Researcher: The target is a TIGR02646 family protein from Hymenobacter, or possibly one domain of it, and the binder is a 77-residue minibinder.

Target sequence: MIQVTKSATEPAILGRRGTRHLRQLEQLYTADPAACRAPENTRLKSRDGIYNDATVKEQLRLDQHKKCCYCESLFTATSYGDVEHFRPKAGYQQDWRGPLSKPGYYWLAYEWTNLLFSCQLCNQEYKGNYFPLRDPATRALMHTEALNREQALLLHPALDNPALHITFVQDAIKALDDRGEASIQAFGLDRPDLIKSRLDRLKELFYARIVGALKFMAPLEEREQEFLTELGLSVAEGKEAAAEARQIWQEAALDPAEYAGMVRANFPHLPQH

Starting binder: MSFEEMLKSNSPFRIIMRKLFQKKDKILQKIFQLLSNSKDNKLSEEDIEEIVEEIDDDDDDSAKELIIEILKEDFLK

Structure prediction before any mutation:
Amino acid sequence: MIQVTKSATEPAILGRRGTRHLRQLEQLYTADPAACRAPENTRLKSRDGIYNDATVKEQLRLDQHKKCCYCESLFTATSYGDVEHFRPKAGYQQDWRGPLSKPGYYWLAYEWTNLLFSCQLCNQEYKGNYFPLRDPATRALMHTEALNREQALLLHPALDNPALHITFVQDAIKALDDRGEASIQAFGLDRPDLIKSRLDRLKELFYARIVGALKFMAPLEEREQEFLTELGLSVAEGKEAAAEARQIWQEAALDPAEYAGMVRANFPHLPQH
Amino acid sequence: MSFEEMLKSNSPFRIIMRKLFQKKDKILQKIFQLLSNSKDNKLSEEDIEEIVEEIDDDDDDSAKELIIEILKEDFLK
């Protein structure tokens, strides 16, 4: 998990249709707060056609380099991904897998800073409506209440620096504090398939470092000739592979790179900008 | 850039990667095992000697010297 830089300019639909529908939700709440707080209430439903608009999803993908904001996986070849609400719009759970409370953060359903791009595993299988506060009594329960009293335990990818709360020892994710621990659990950042993907990335980077050390300049070194022969490659193919390997290594800690947070923790000397 | 991304997925480096994973996976597992036991993500000279012993087999030495050079450059205490 690395810090995301969101576009300063939000998609226009959020300020137009989003603002109009938000006013309707505010009126519904004001008319009958007790009905809106009831466990069976569905009156404060946000509109998928607003926050899932193609312009919203595309801008989030651009800002995040097509990565999940939580696990940093590049998954868009096999899944469209989710527009994730950091503060859940439909309800909230203070406790892990605990009871659902209402209302959710209905007034943040179209708030640009509350919208992120995530894979379905981090969002649907793990986070869901889980949104713990350090002090549950500080929770904003309606659109007129300020969020500045809330101390969220989950890390916000755009507002927090994840490197202060989470680190890696090779492929193993580690919490540095209680916010790190809550976020690893909430987003499932220690799930077995993700650990394996991070290990496979570390192996790939090690080979990039090895292959990138080969220059294939005339006259060829004996080890370079043996390498090409063993792998059945031409000199031109060897040069292309070595150049790509050097690029992969040099870019491995940059924001577009898969699992860059892990790479930064293990190779702090690599460029991060 | 989807077309360019597709070309990178079948690049000579990716072909090499698949072959090296088949050939050298045990060596990499050993390296990362020793690093995981380290407090500072560094290897001792004894650790490097242990990795060198694991590298030996019917495979030629073309990658051995490079692996040793990288371990000494990036990971040696």

What is the site like?

Modeller: It is mostly helical, with hydrophobic target residues such as F206, Y207, I210, V211 and F227 among charged ones such as E204, R209 and E230. Every structure and binding outcome here is computed from models of the complex, not measured.

Researcher: What does M to F at position 6 do?

Modeller: It is predicted to destabilize the complex. Binder M6, in helix 1, has no consistent target contact, and the candidate cannot be placed reliably, so the contacts offer no explanation.

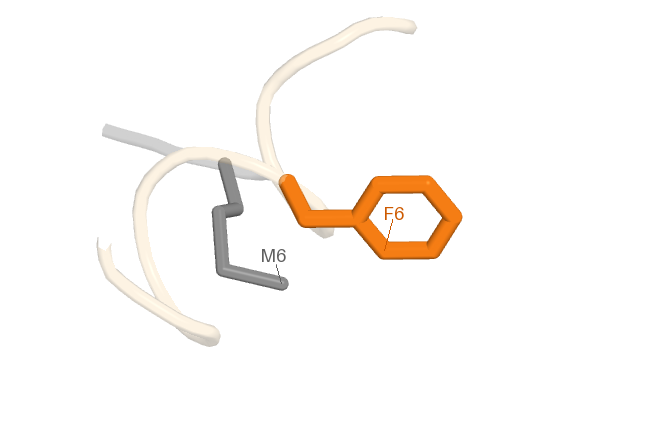
M6F on the earlier pose, with no target residue near enough to draw; close-ups show old side chains in gray, new ones in orange and target residues in blue. Here and below, any dashes link polar atoms that lie close in one sampled model; the text goes by what most predictions agree on, which may be fewer bonds.

Researcher: And R to M at position 14, with L to F at position 35?

Modeller: Expect a weaker binder, with an uncertain pose. Binder R14 in helix 2 forms a salt bridge with target E204, which methionine cannot, and L35 in helix 3 rests against target Q170. Either mutation could be responsible.

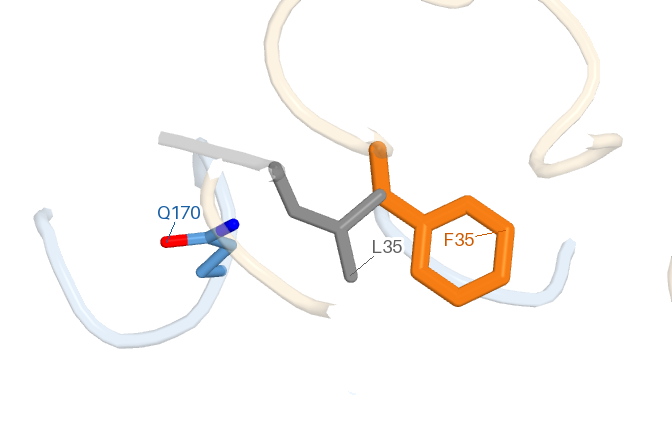
L35F beside target Q170.

Researcher: What about D to N at position 25?

Modeller: The prediction is a less stable complex, without a trustworthy pose. Binder D25 in helix 3 pairs with target K203. Asparagine keeps the shape but lacks the charge, so that attraction probably matters to the starting design.

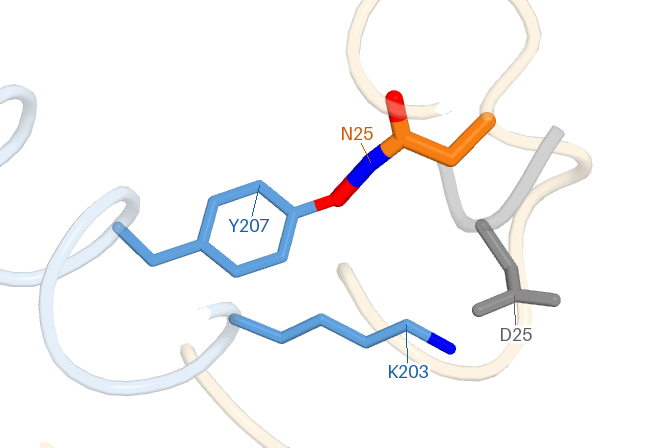
D25N with target K203 and Y207.

Researcher: I to Q at position 67, plus D to S at position 74?

Modeller: Together they are predicted to destabilize the complex, and its arrangement is unclear. In helix 5, binder I67 grazes target I210 and D74 bridges to target R209. The pair removes both a hydrophobic side chain and a charge, and their effects cannot be separated.

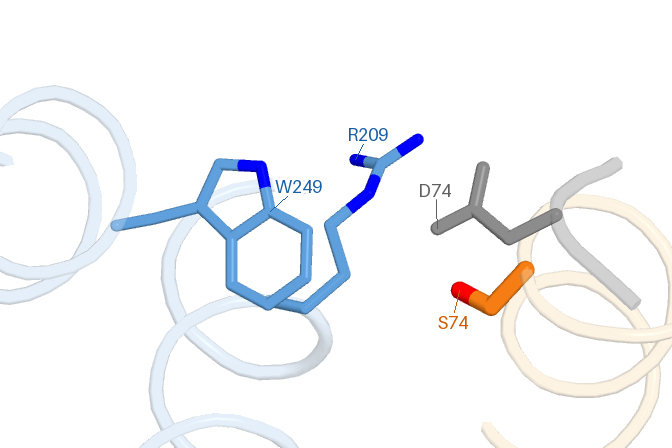
D74S on the earlier pose, with target R209 and W249.

Researcher: K to L at position 19, with N to D at position 41?

Modeller: This candidate is expected to bind more weakly, again with no dependable pose. Binder K19 in helix 2 touches target L231 and hydrogen-bonds to its backbone, which a leucine side chain cannot do. Loop residue N41 only brushes target Q170 and N266. Neither mutation can be singled out.

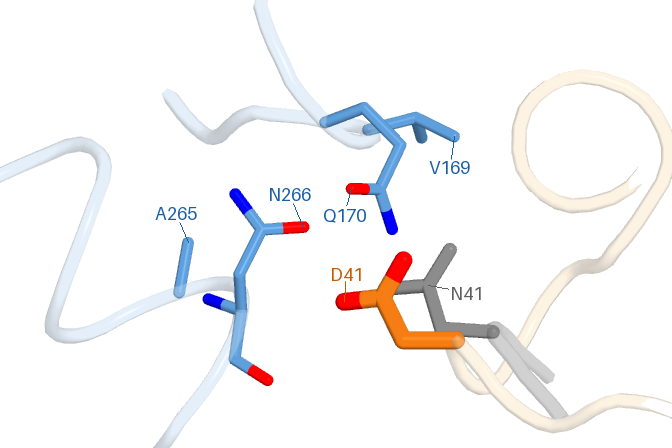
N41D on the earlier pose, with target V169, Q170, A265 and N266.

Researcher: How does S to L at position 62 fare?

Modeller: It is predicted to stabilize the complex, and this candidate becomes the incumbent. Binder S62 in helix 5 contacts target E226 and F227 and hydrogen-bonds to E230. Leucine gives up that bond, keeps F227 and reaches L214, R223 and E224. Covering the hydrophobic L214 and F227 plausibly outweighs the lost bond, though helix 2 contacts also shift.

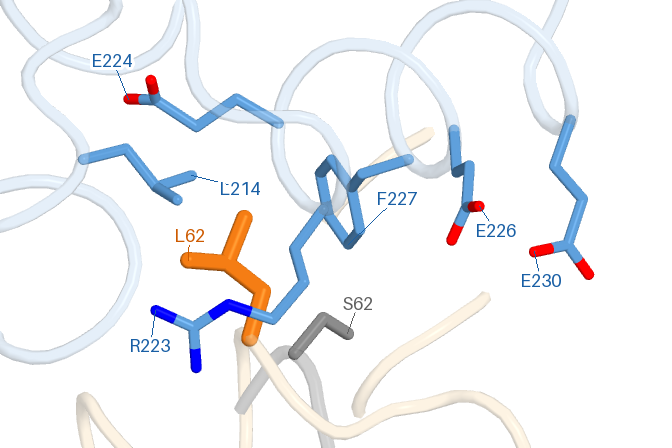
S62L among target L214, R223, E224, E226, F227 and E230.

Researcher: D to V at position 59?

Modeller: Predicted stability is essentially unchanged, so the incumbent stays. Neither side chain at this binder loop position makes lasting contact with the target.

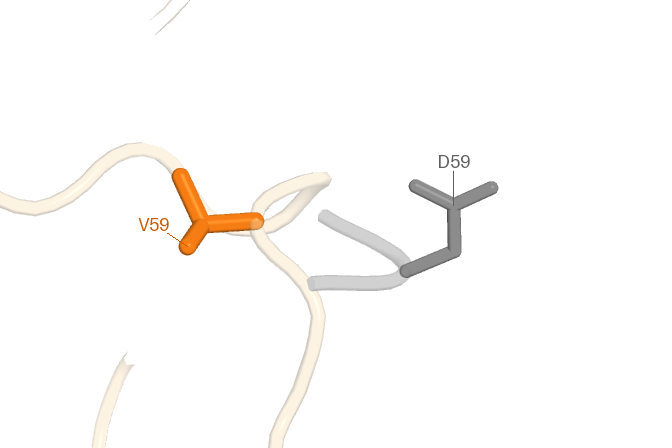
D59V, with the old binder overlaid on the new pose and no target residue near enough to draw.

Researcher: F to V at position 3?

Modeller: It is expected to bind about as well as the incumbent, and is not kept. Binder F3 in helix 1 only skims target E204 in this design, so valine, which makes no consistent contact, has little to lose.

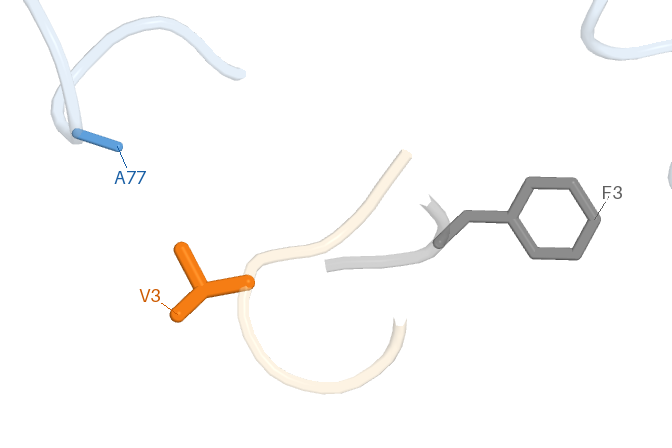
F3V near target A77, with the old binder overlaid on the new pose.

Researcher: F to H at position 32?

Modeller: A much stronger binder is expected, making this the new incumbent. Binder F32 in helix 3 lies against target L199, L202 and K203. Histidine keeps L199, meets Q170 and hydrogen-bonds to D171. This spot borders hydrophobic and polar surface, and a ring that can donate a hydrogen bond seems to suit both.

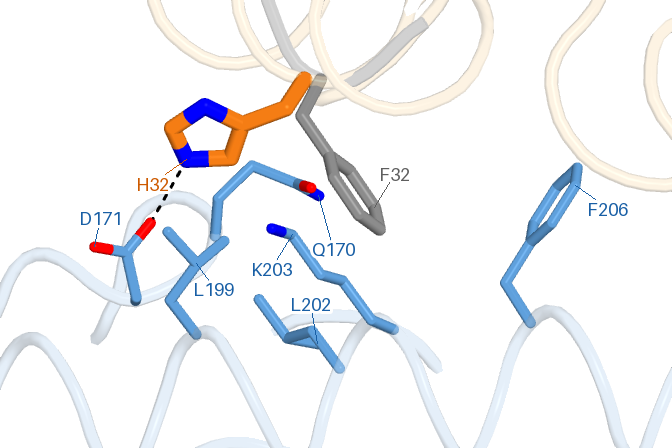
F32H among target Q170, D171, L199, L202, K203 and F206.

Researcher: I to F at position 15?

Modeller: That is predicted to destabilize the complex. Both side chains touch target L233 from helix 2, so the larger ring finds no new partner. Some contacts shift elsewhere, but none clearly explains the result.

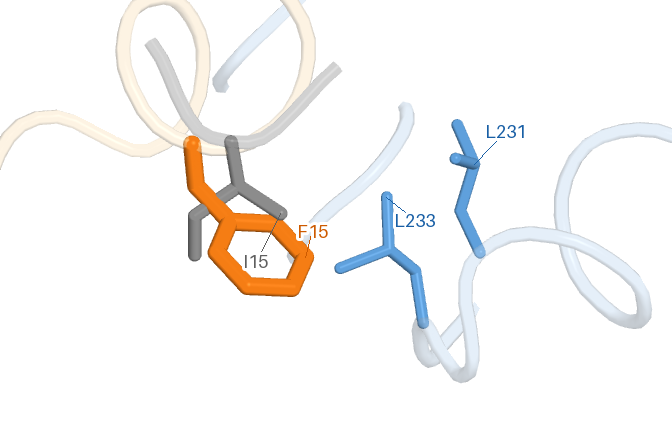
I15F beside target L231 and L233.

Researcher: E to Q at position 73?

Modeller: The complex is predicted to be about as stable, and glutamate stays. In helix 5, binder E73's salt bridge with target R209 becomes a hydrogen bond. A neutral polar partner appears sufficient, perhaps because binder D74 still supplies a charge nearby.

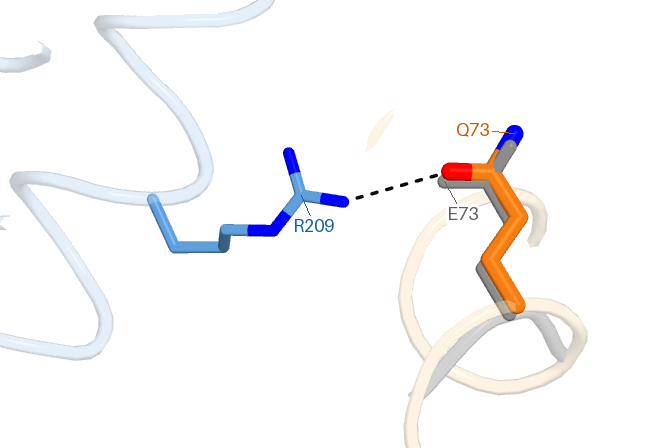
E73Q with target R209.

Researcher: P to A at position 12, together with I to V at position 70?

Modeller: The pair is predicted to stabilize the complex, and both join the incumbent. Binder P12 in helix 2 touches target E237, E240 and A241, whereas alanine touches L233 and E237. V70 in helix 5 keeps isoleucine's contacts with target R209 and I210. Helix 1 also engages, with binder F3 against target E204 and M6 against E244 and I248, while binder F13 loses some contacts. Smaller side chains may let the helices settle differently, but neither mutation can take the credit alone.

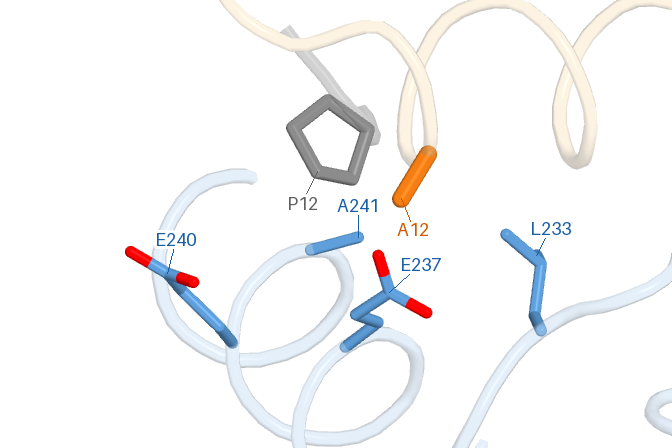
P12A with target L233, E237, E240 and A241.

Researcher: F to H at position 21?

Modeller: Here a weaker binder is expected. From helix 2, binder F21 nestles against target F206, Y207 and I210, while histidine merely grazes Y207. This hydrophobic patch probably suits a polar ring less well than the mixed surroundings of binder position 32 do.

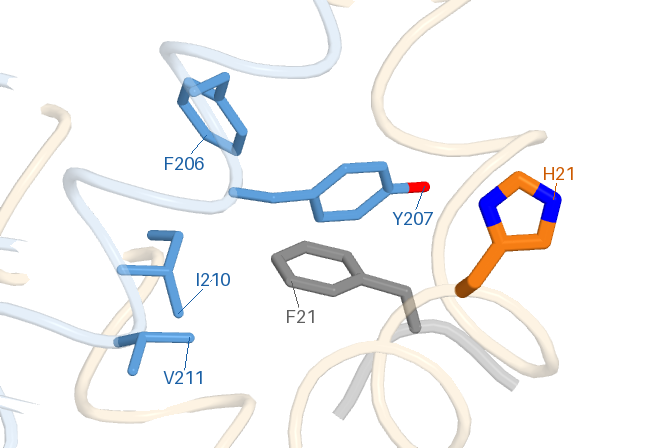
F21H with target F206, Y207, I210 and V211.

Researcher: F to W at position 3, and N to T at position 41?

Modeller: The predicted effect is destabilizing. Binder F3 now contacts target E204, Y207 and I248, and tryptophan trades I248 for A208. Binder N41 hydrogen-bonds to target Q170 and the backbone of N266, while threonine only touches N266. Losing those bonds is a plausible cost, but the bulkier ring may contribute.

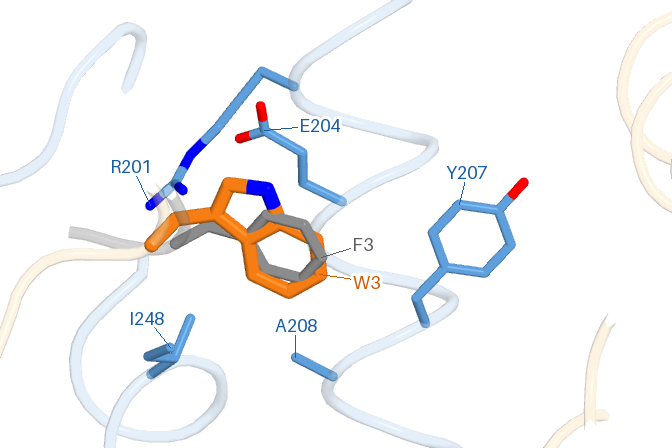
F3W with target R201, E204, Y207, A208 and I248.

Researcher: I to F at position 16?

Modeller: This candidate is expected to be a weaker binder. Binder I16 in helix 2 sits against target V211, F227 and L233. Phenylalanine loses F227 but adds L214, F216, L231 and A241. Meanwhile binder N10 loses its hydrogen bond to target E244, and binder F3 leaves target Y207. The ring may be too bulky, gaining neighbors by disturbing the wider fit.

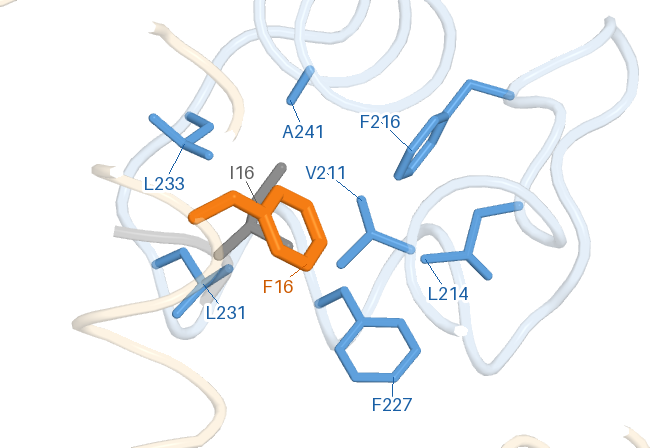
I16F among target V211, L214, F216, F227, L231, L233 and A241.

Researcher: And K to L at position 19 by itself?

Modeller: It is predicted to destabilize the complex greatly. In the incumbent, binder K19 lies along target F227 and L231 and forms a salt bridge with E230. Leucine retains the hydrophobic contacts but loses the bridge, which suggests that lysine's charged tip matters. Binder F3, L20 and F21 also lose contacts.

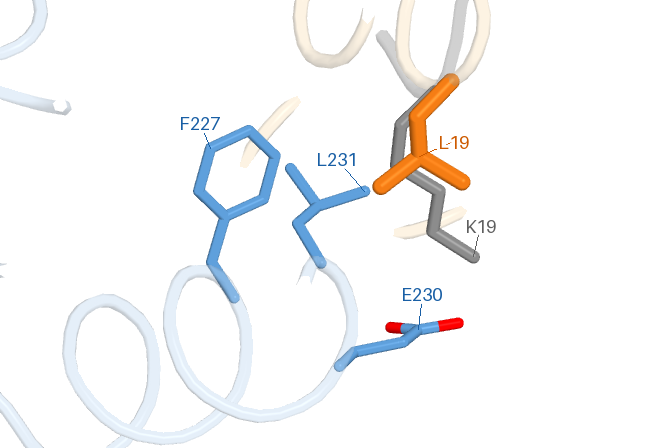
K19L with target F227, E230 and L231.

Researcher: Which design comes out best overall?

Modeller: The one carrying S to L at position 62, F to H at position 32, P to A at position 12 and I to V at position 70. It is expected to be a much stronger binder than the start, and its interface is modelled with confidence.

Final binder: MSFEEMLKSNSAFRIIMRKLFQKKDKILQKIHQLLSNSKDNKLSEEDIEEIVEEIDDDDDDLAKELIIEVLKEDFLK

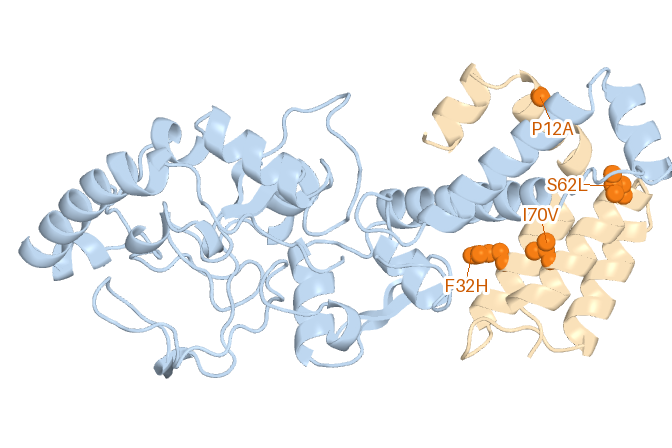
The final complex, with the target pale blue, the binder pale orange and side chains that differ from the start as orange spheres.

Researcher: What does this target want from a binder?

Modeller: The predictions favor a closely fitted hydrophobic center. Binder I16 and L20 cover target V211 and F227, F21 and L28 cover F206 and Y207, and L62 and L66 reach L214. Small side chains at binder positions 12 and 70 are favored as a pair.

Around that center, they favor matched polar groups: binder H32 with target D171, K19 with E230, and acidic or polar partners for target R209. Binder N41's hydrogen bonds and D74's charge look worth keeping, though neither is changed alone, and D25's charge seems useful at least in the starting design.

They argue against phenylalanine at binder positions 15 and 16, a polar ring at 21 and a purely hydrophobic side chain at 19. Extra bulk or extra contacts need not make the predicted complex more stable.